Student: The target is DprA, a DNA-processing protein from Bacillaceae, or possibly one domain of it. Its sequence is: MNKTINSLIYKGMPIDFTNRENWVAIVGSRNATQGELNQAYYLAKRLVAAGKIVVSGLAKGIDTAAHQGAVDAGGKTIAIVNTPSLQAIYPKENRKLADDILQCGGIIYPYKDAAKEMDAGEKGMSQFSKRLIERNLLLAELCSVIVTVKDDESPITGGTKWAFNRGGELSKRLFRMDTNQKFYEFPSYEKRKIYWDMELDVEEIIQELYEVTC

The starting minibinder, 64 residues long, is: MVNDPDDLIEILEGLADFIDAYVPELGKEVAAETEEFKREGERDPEKMKAFFIESMRRFLEAMQ

A model of the two together, with the target as the first chain:
């Protein structure tokens, strides 16, 4: 069942990967307001209390608040990171949080030895960008529900955009929660693939991850 | 190709912290320049891409 994930490296406490219906992603801006951060933190605590596993990308902002809420509530949380090794966790401010996560959940690292694959020039930029995107696509694939904490209806940007677009393609349940704890479910995203200008394609990236697992 | 300035800033921030794990002095330089790109009028995608490429080249050279 998880031989593919073992190929992508999972470190932490034992977790049952055979049923991910209780995996809930909390994602959002790296530059969220304090109100949004507070709500992500409390949402994570409530989800853990309800027996859910809080999943995020260990980025600054909403991701950090979500992980911290789950940790503080003594629940399970999983970080999906795009670093080449656990030595190089970034943002570097989250290295202690990563240690805490390992004690109550775990870290999925989609590529081992990614630093050995880095090239200079445009190819190197493509490789690095691909890994940043792949983290968010994998998050959307693994989780049953994706929630962003965002107070307004302005466009979703950054990594959250990638997770929401992929989640919509996969018919995942997608929510926005505002700072008044109101939830807005997106009915369905009719999204074309997000095009990566170079030779990469969202479906191709996801296929590569699953081919390693199969 | 990534051309959205917000996406490019996120990529550069990730690169800075990635480099910091191995070559802290270069990581600091990349972080500082990334902050300069955030100012209005400095968010030229072609300059940001060129900076990424140069920073990665310096990193790979330092790791030899």
């Amino acid at each position: 069942m998880n031989k593919t994930i073992n190929s992508l490296i999972y470190k932490g406490m034992p977790i049952d990967f055979t049923n991910r219906e209780n995996w809930v992603a909390i994602v959002g801006s790296r530059n969220a307001t304090q109100g949004e951060l507070n709500q992500a933190y409390y949402l994570a605590k409530r989800l853990v209390a309800a027996g859910k596993i809080v999943v995020s990308g260990l980025a600054k902002g909403i991701d950090t608040a979500a992980h911290q809420g789950a940790v503080d509530a003594g629940g399970k949380t999983i970080a999906i990171v795009n670093t080449p090794s656990l030595q190089a966790i970034y943002p570097k401010e989250n290295r202690k949080l990563a240690d805490d996560i390992l004690q109550c959940g775990g870290i999925i690292y989609p590529y081992k030895d990614a630093a050995k694959e880095m090239d200079a020039g445009e190819k190197g930029m493509s490789q690095f960008s691909k890994r940043l995107i792949e983290r968010n696509l994998l998050l959307a694939e693994l989780c049953s529900v994706i929630v962003t904490v965002k107070d307004d209806e302005s466009p979703i940007t950054g990594g959250t955009k990638w997770a929401f677009n992929r989640g919509g393609e996969l018919s995942k349940r997608l929510f926005r929660m505002d700072t008044n704890q109101k939830f807005y479910e997106f009915p369905s995203y009719e999204k074309r693939k997000i095009y990566w200008d170079m030779e990469l394609d969202v479906e191709e990236i996801i296929q590569e991850l699953y081919e390693v697992t199969c | 190709m990534v051309n959205d300035p917000d996406d490019l800033i996120e990529i550069l921030e990730g690169l800075a912290d990635f480099i910091d794990a191995y070559v802290p002095e270069l990581g600091k330089e990349v972080a500082a320049e990334t902050e300069e790109f955030k100012r209005e009028g400095e968010r030229d995608p072609e300059k940001m891409k060129a900076f990424f490429i140069e920073s990665m080249r310096r990193f790979l050279e330092a790791m030899q």

What site does it occupy?

Tutor: A patch of helices and loops. Binder helix 1 lies across target F128, L132 and Y90, flanked by the target's basic R30, K60, K92 and K161. Helix 3 meets the target stretch from M118 to M125, as well as F128. All structures and binding effects here are computed, not measured.

Student: In the first trial, does G14R+M56R tighten or loosen binding?

Tutor: Seemingly neither, by the prediction. Binder G14, in helix 1, only grazes target Y90 and F128, while M56, in helix 3, rests on target M118. The variant cannot be placed reliably, so what the arginines touch is unknown.

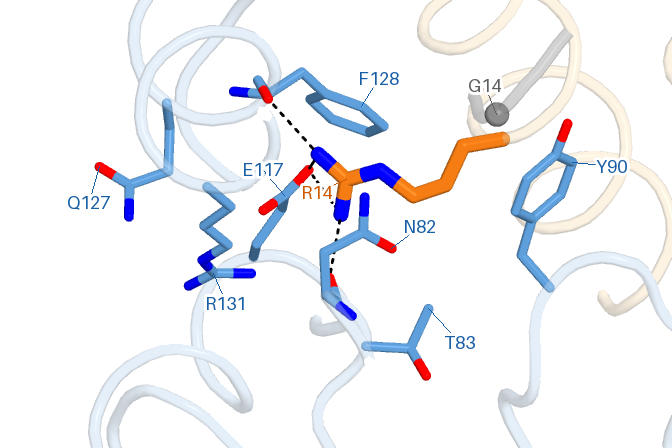
G14R among target N82, Y90, F128 and R131, with the old residue gray, the new one orange and the target's residues blue. Here and below, any dashes link polar atoms that lie close in one sampled model; only those that persist from model to model count as bonds in the text.

Student: My colleague thinks I11R+M56R binds more poorly than the starting design. Is that true?

Tutor: Yes, the prediction agrees. Binder I11, in helix 1, sits against target F128, S129 and L132. Both substitutions put charge where nonpolar side chains met nonpolar surface, which may be the cost, but the new arrangement is uncertain and neither can be singled out.

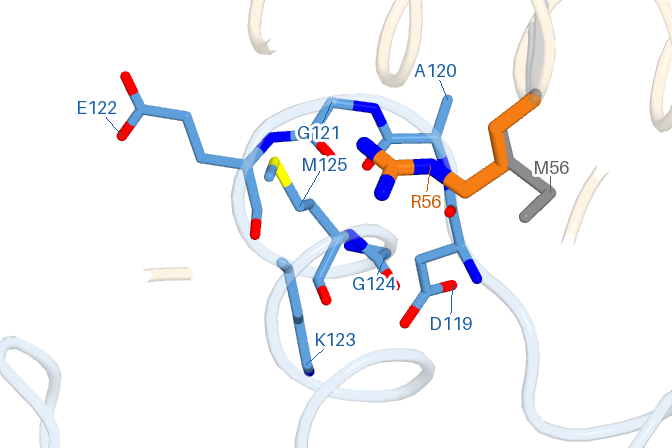
M56R near target D119, E122 and M125, with the variant laid onto the earlier design's pose.

Student: How would you tag G14W+K49L: better, worse or tie?

Tutor: A predicted tie. Tryptophan adds bulk beside target Y90 and F128, and leucine replaces a helix 3 lysine that leans on target M125. No dependable structure shows how either fits.

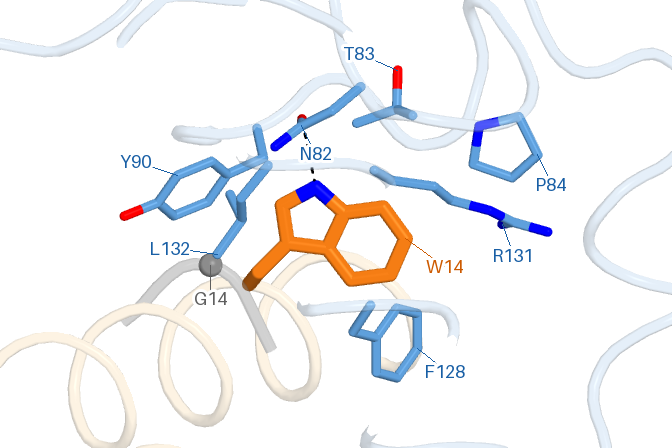
G14W among target N82, Y90, F128 and L132.

Student: Would K49D bind less well than the best design so far?

Tutor: Yes, less well, as modelled. Lysine's long carbon chain can lie against target M125, as leucine's plausibly could, whereas short, charged aspartate offers little such surface. That is an inference, since the variant's placement is unresolved.

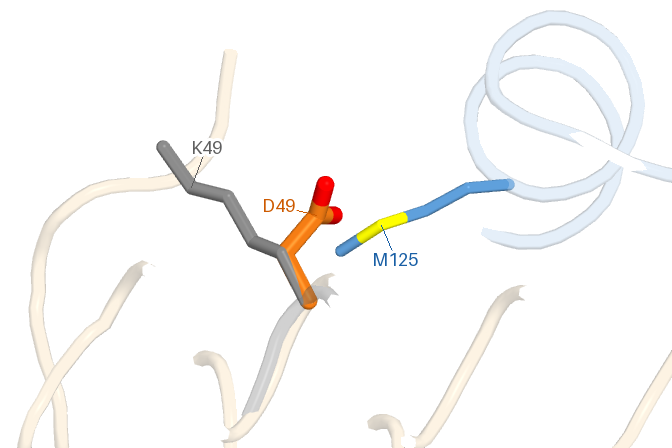
K49D beside target M125, with the variant laid onto the earlier design's pose.

Student: Does M56R alone weaken the interaction?

Tutor: Yes, it is predicted to. Arginine may be a poorer partner for target M118 than methionine is. The earlier tie hints that G14R offset this cost, though without trustworthy structures the contacts cannot say how.

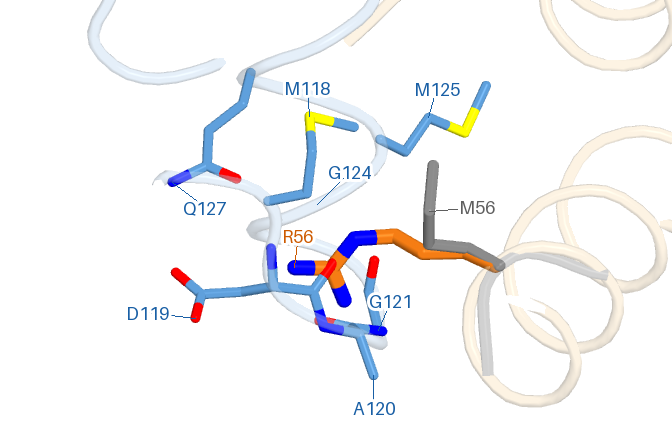
M56R near target M118, D119 and M125, with the variant laid onto the earlier design's pose.

Student: With D17Y, is binding tightened or loosened?

Tutor: Neither, by the look of the model. Binder D17, in helix 1, touches target Y90. Tyrosine keeps that contact and reaches target R30, while binder L60 loses target D119. The larger ring brings no net advantage.

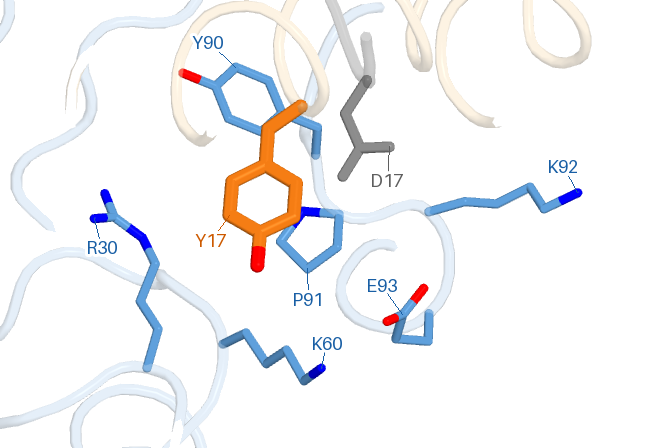
D17Y among target R30, K60, Y90 and P91.

Student: My colleague expects F52I to bind more poorly. What is your opinion?

Tutor: Predicted binding is comparable. Binder F52, in helix 3, spans target M125 and F128, whereas isoleucine reaches only M125. Binder I53 and M56 also settle against target M125, perhaps compensating, although M56 leaves target M118.

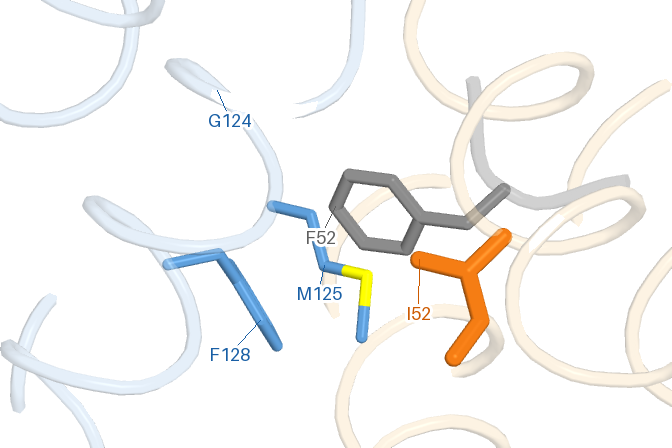
F52I beside target G124, M125 and F128.

Student: Is A21E better, worse or a tie?

Tutor: A tie, as computed. Binder A21, in helix 1, makes a small nonpolar contact with target A88. Glutamate is longer and charged, but where it would sit is unclear.

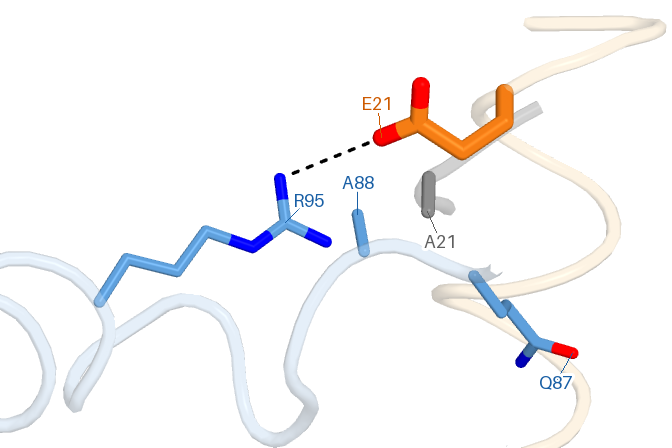
A21E near target Q87, A88 and R95.

Student: Would L15V bind less well?

Tutor: No, it is expected to bind about as well. Binder L15, in helix 1, lies against target F128. Valine is shorter but still nonpolar, which may suffice, though its contacts are uncertain.

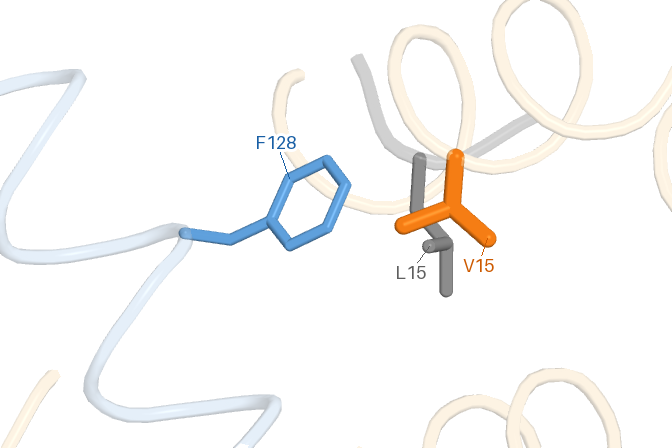
L15V beside target F128.

Student: Does M1G+D17N weaken the interaction?

Tutor: No, the modelled interaction is essentially unaffected. At the binder's N-terminal loop, the backbone of M1 hydrogen-bonds to target D197, while glycine makes no lasting contact. Binder N17 stays against target Y90 and adds a hydrogen bond to it. These changes may cancel, or both may matter little. The starting design remains the best design so far.

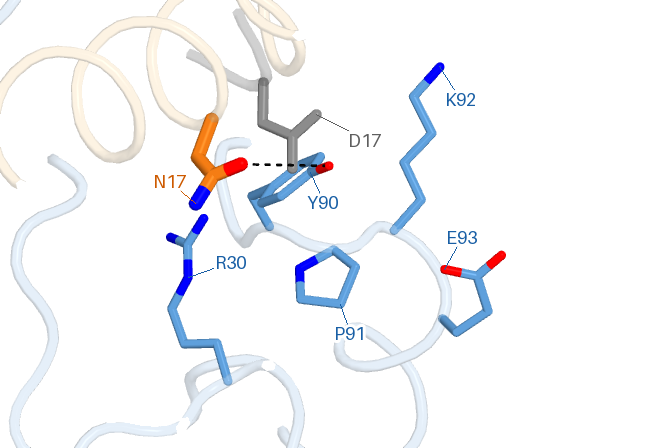
D17N among target R30, Y90, P91 and K92.

Student: With G14D+L60K, is binding tightened or loosened?

Tutor: Greatly tightened, according to the prediction. Where glycine hardly reached target Y90 and F128, binder D14 presses against both, forms a salt bridge with target R30 and hydrogen-bonds to target N82. In helix 3, binder L60 rested on target M118, D119 and A120; the lysine keeps contact with M118 and hydrogen-bonds to its backbone. Elsewhere, binder D7 gains a hydrogen bond to target W162, while binder A21 leaves target A88.

Aspartate plausibly fills a gap while finding partners for its charge, and lysine combines a carbon chain with a hydrogen-bond donor. Neither is tried alone, so the credit goes to the pair. Both carry forward in the best design so far.

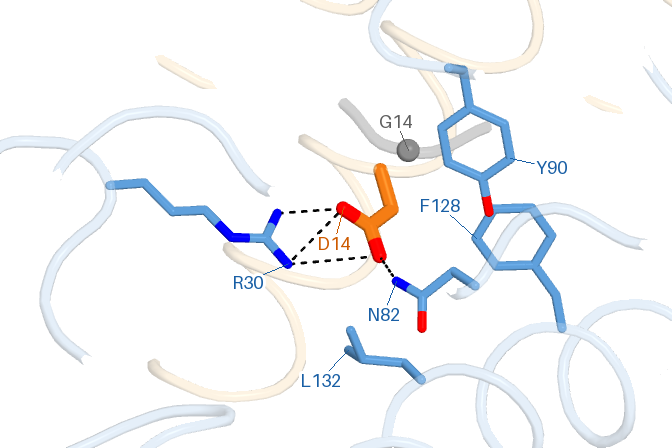
G14D among target R30, N82, Y90, F128 and L132.

Student: Is it true, as my colleague thinks, that adding F18M+D20W gives poorer binding?

Tutor: No, computed binding is comparable. In helix 1, binder F18 touches target Y90 and F128, while methionine touches Y90 and A115. Binder D20 has a salt bridge with target K92, whereas tryptophan finds no steady partner. That bridge seems dispensable, at least in this combination.

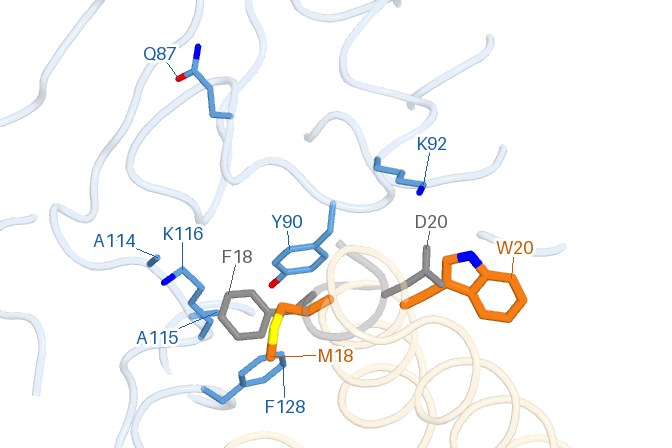
F18M+D20W near target Y90, K92, A115 and F128.

Student: Which tag fits D20L+F52H: better, worse or tie?

Tutor: Worse, in the prediction. Binder L20 gives up the bridge to target K92, while H52 still touches target M125 and F128. Losing that bridge was tolerated in the previous trial, so a polar histidine against nonpolar neighbours is a reasonable suspect, but its effect is not isolated.

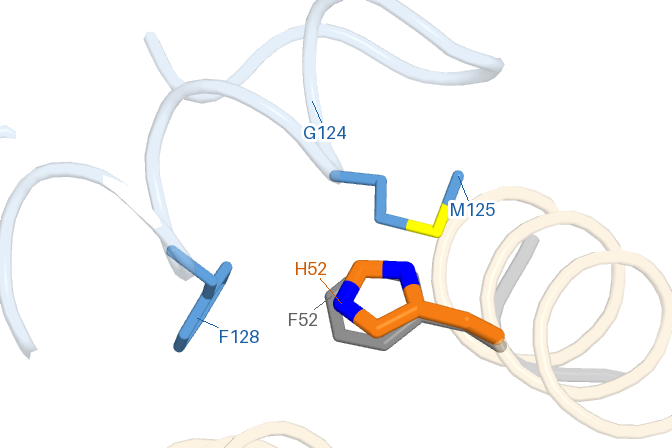
F52H beside target G124, M125 and F128.

Student: Would F52M bind less well than the best design so far?

Tutor: No, about as well, as modelled. Like isoleucine, methionine keeps target M125 and loses F128, and in both variants binder E13 trades its bridge to target R30 for a hydrogen bond to target N31. Nonpolar character seems to matter more here than a ring.

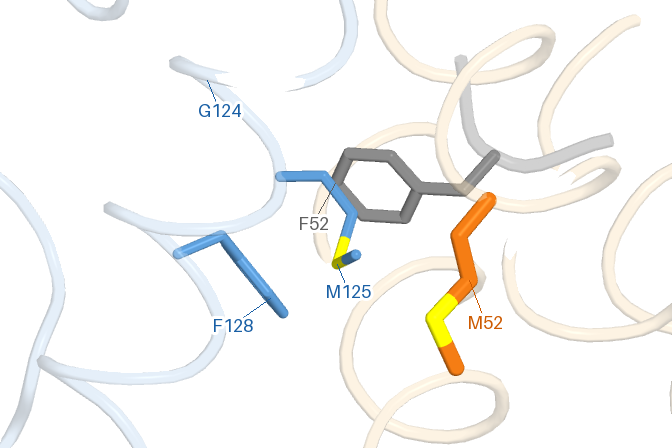
F52M beside target G124, M125 and F128.

Student: Does E10W weaken the interaction?

Tutor: No, the predicted interaction tightens. Binder E10, in helix 1, has a salt bridge with target R30 and a hydrogen bond to the backbone of target G159. Tryptophan gives these up and nestles against target L132, I133, G158, G159 and W162. Its broad ring probably covers this largely nonpolar patch better than glutamate can. Binder E13 also gains contacts with target R30 and N31, and binder D14 a hydrogen bond to target Y90. E10W joins the best design so far.

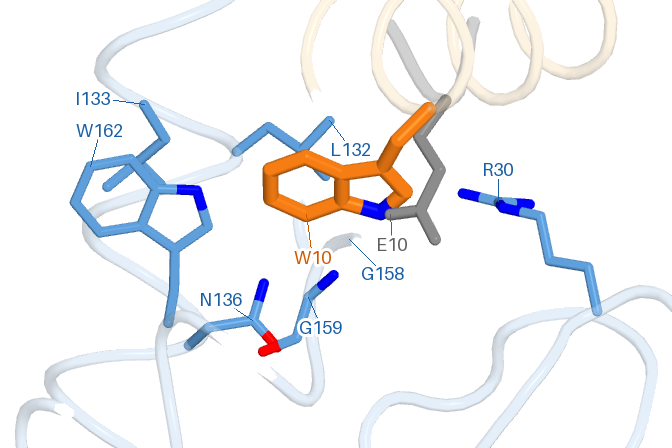
E10W among target R30, L132, I133, G158, G159 and W162.

Student: With K60N in the binder, is binding tightened or loosened?

Tutor: Seemingly neither, as computed. The binder's lysine now hydrogen-bonds to the backbone of target M118 and D119. Asparagine keeps the M118 bond and touches target E117, suggesting that a positive charge is not essential here. Lysine stays.

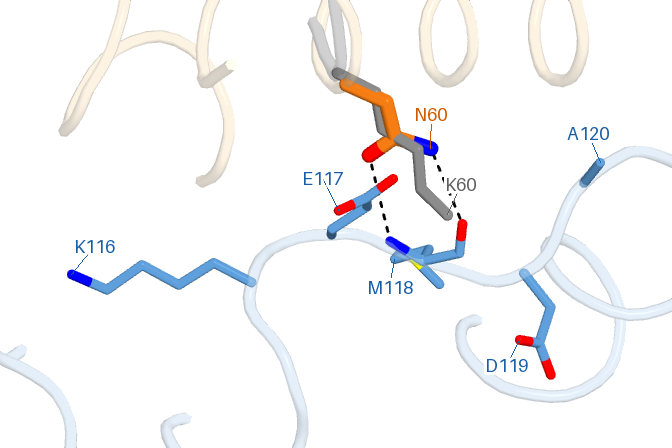
Binder K60N near target E117, M118 and D119.

Student: My colleague suspects that F18L binds more poorly. Do you agree?

Tutor: No, binding is predicted to be comparable. In this design, binder F18 touches target Q87, Y90, A115, K116 and F128, and leucine retains only Y90. The contacts do not explain why that loss is tolerated.

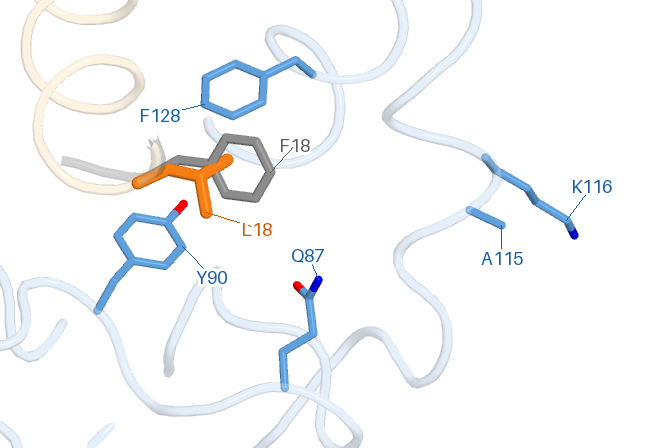
F18L among target Q87, Y90, A115, K116 and F128.

Student: Which design is best overall?

Tutor: The one carrying E10W+G14D+L60K. It is predicted to bind far better than the start, and its interface is modelled with confidence. Its sequence is: MVNDPDDLIWILEDLADFIDAYVPELGKEVAAETEEFKREGERDPEKMKAFFIESMRRFKEAMQ

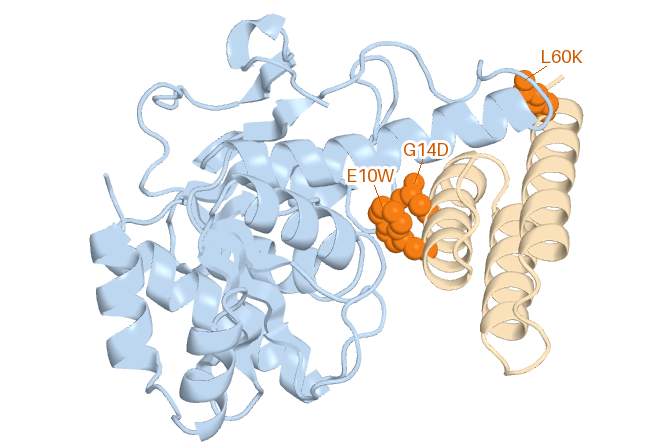
The whole final complex, with the target pale blue, the binder pale orange and the side chains changed by E10W+G14D+L60K as orange spheres.

Student: So what does this target want from a binder?

Tutor: The predictions favor a nonpolar centre with well-paired polar groups. On binder helix 1, that means tryptophan at 10 against target L132, I133 and W162, and nonpolar side chains at 11, 15 and 18 around target F128 and Y90. Aspartate at binder 14, reaching target N82 and Y90, is favored together with a side chain at binder 60 that can hydrogen-bond to the backbone of target M118. Binder D4 and D7 pair with target K161, and binder D17 with target R30 and K60, though no trial isolates those bridges.

On helix 3, the predictions favor nonpolar surface at binder 49, 52 and 56, facing target M125 and M118, with some freedom of shape at 52. They argue against aspartate at 49 and arginine at 56. Arginine at 11 and histidine at 52 also deserve caution, though each is tried only alongside another substitution.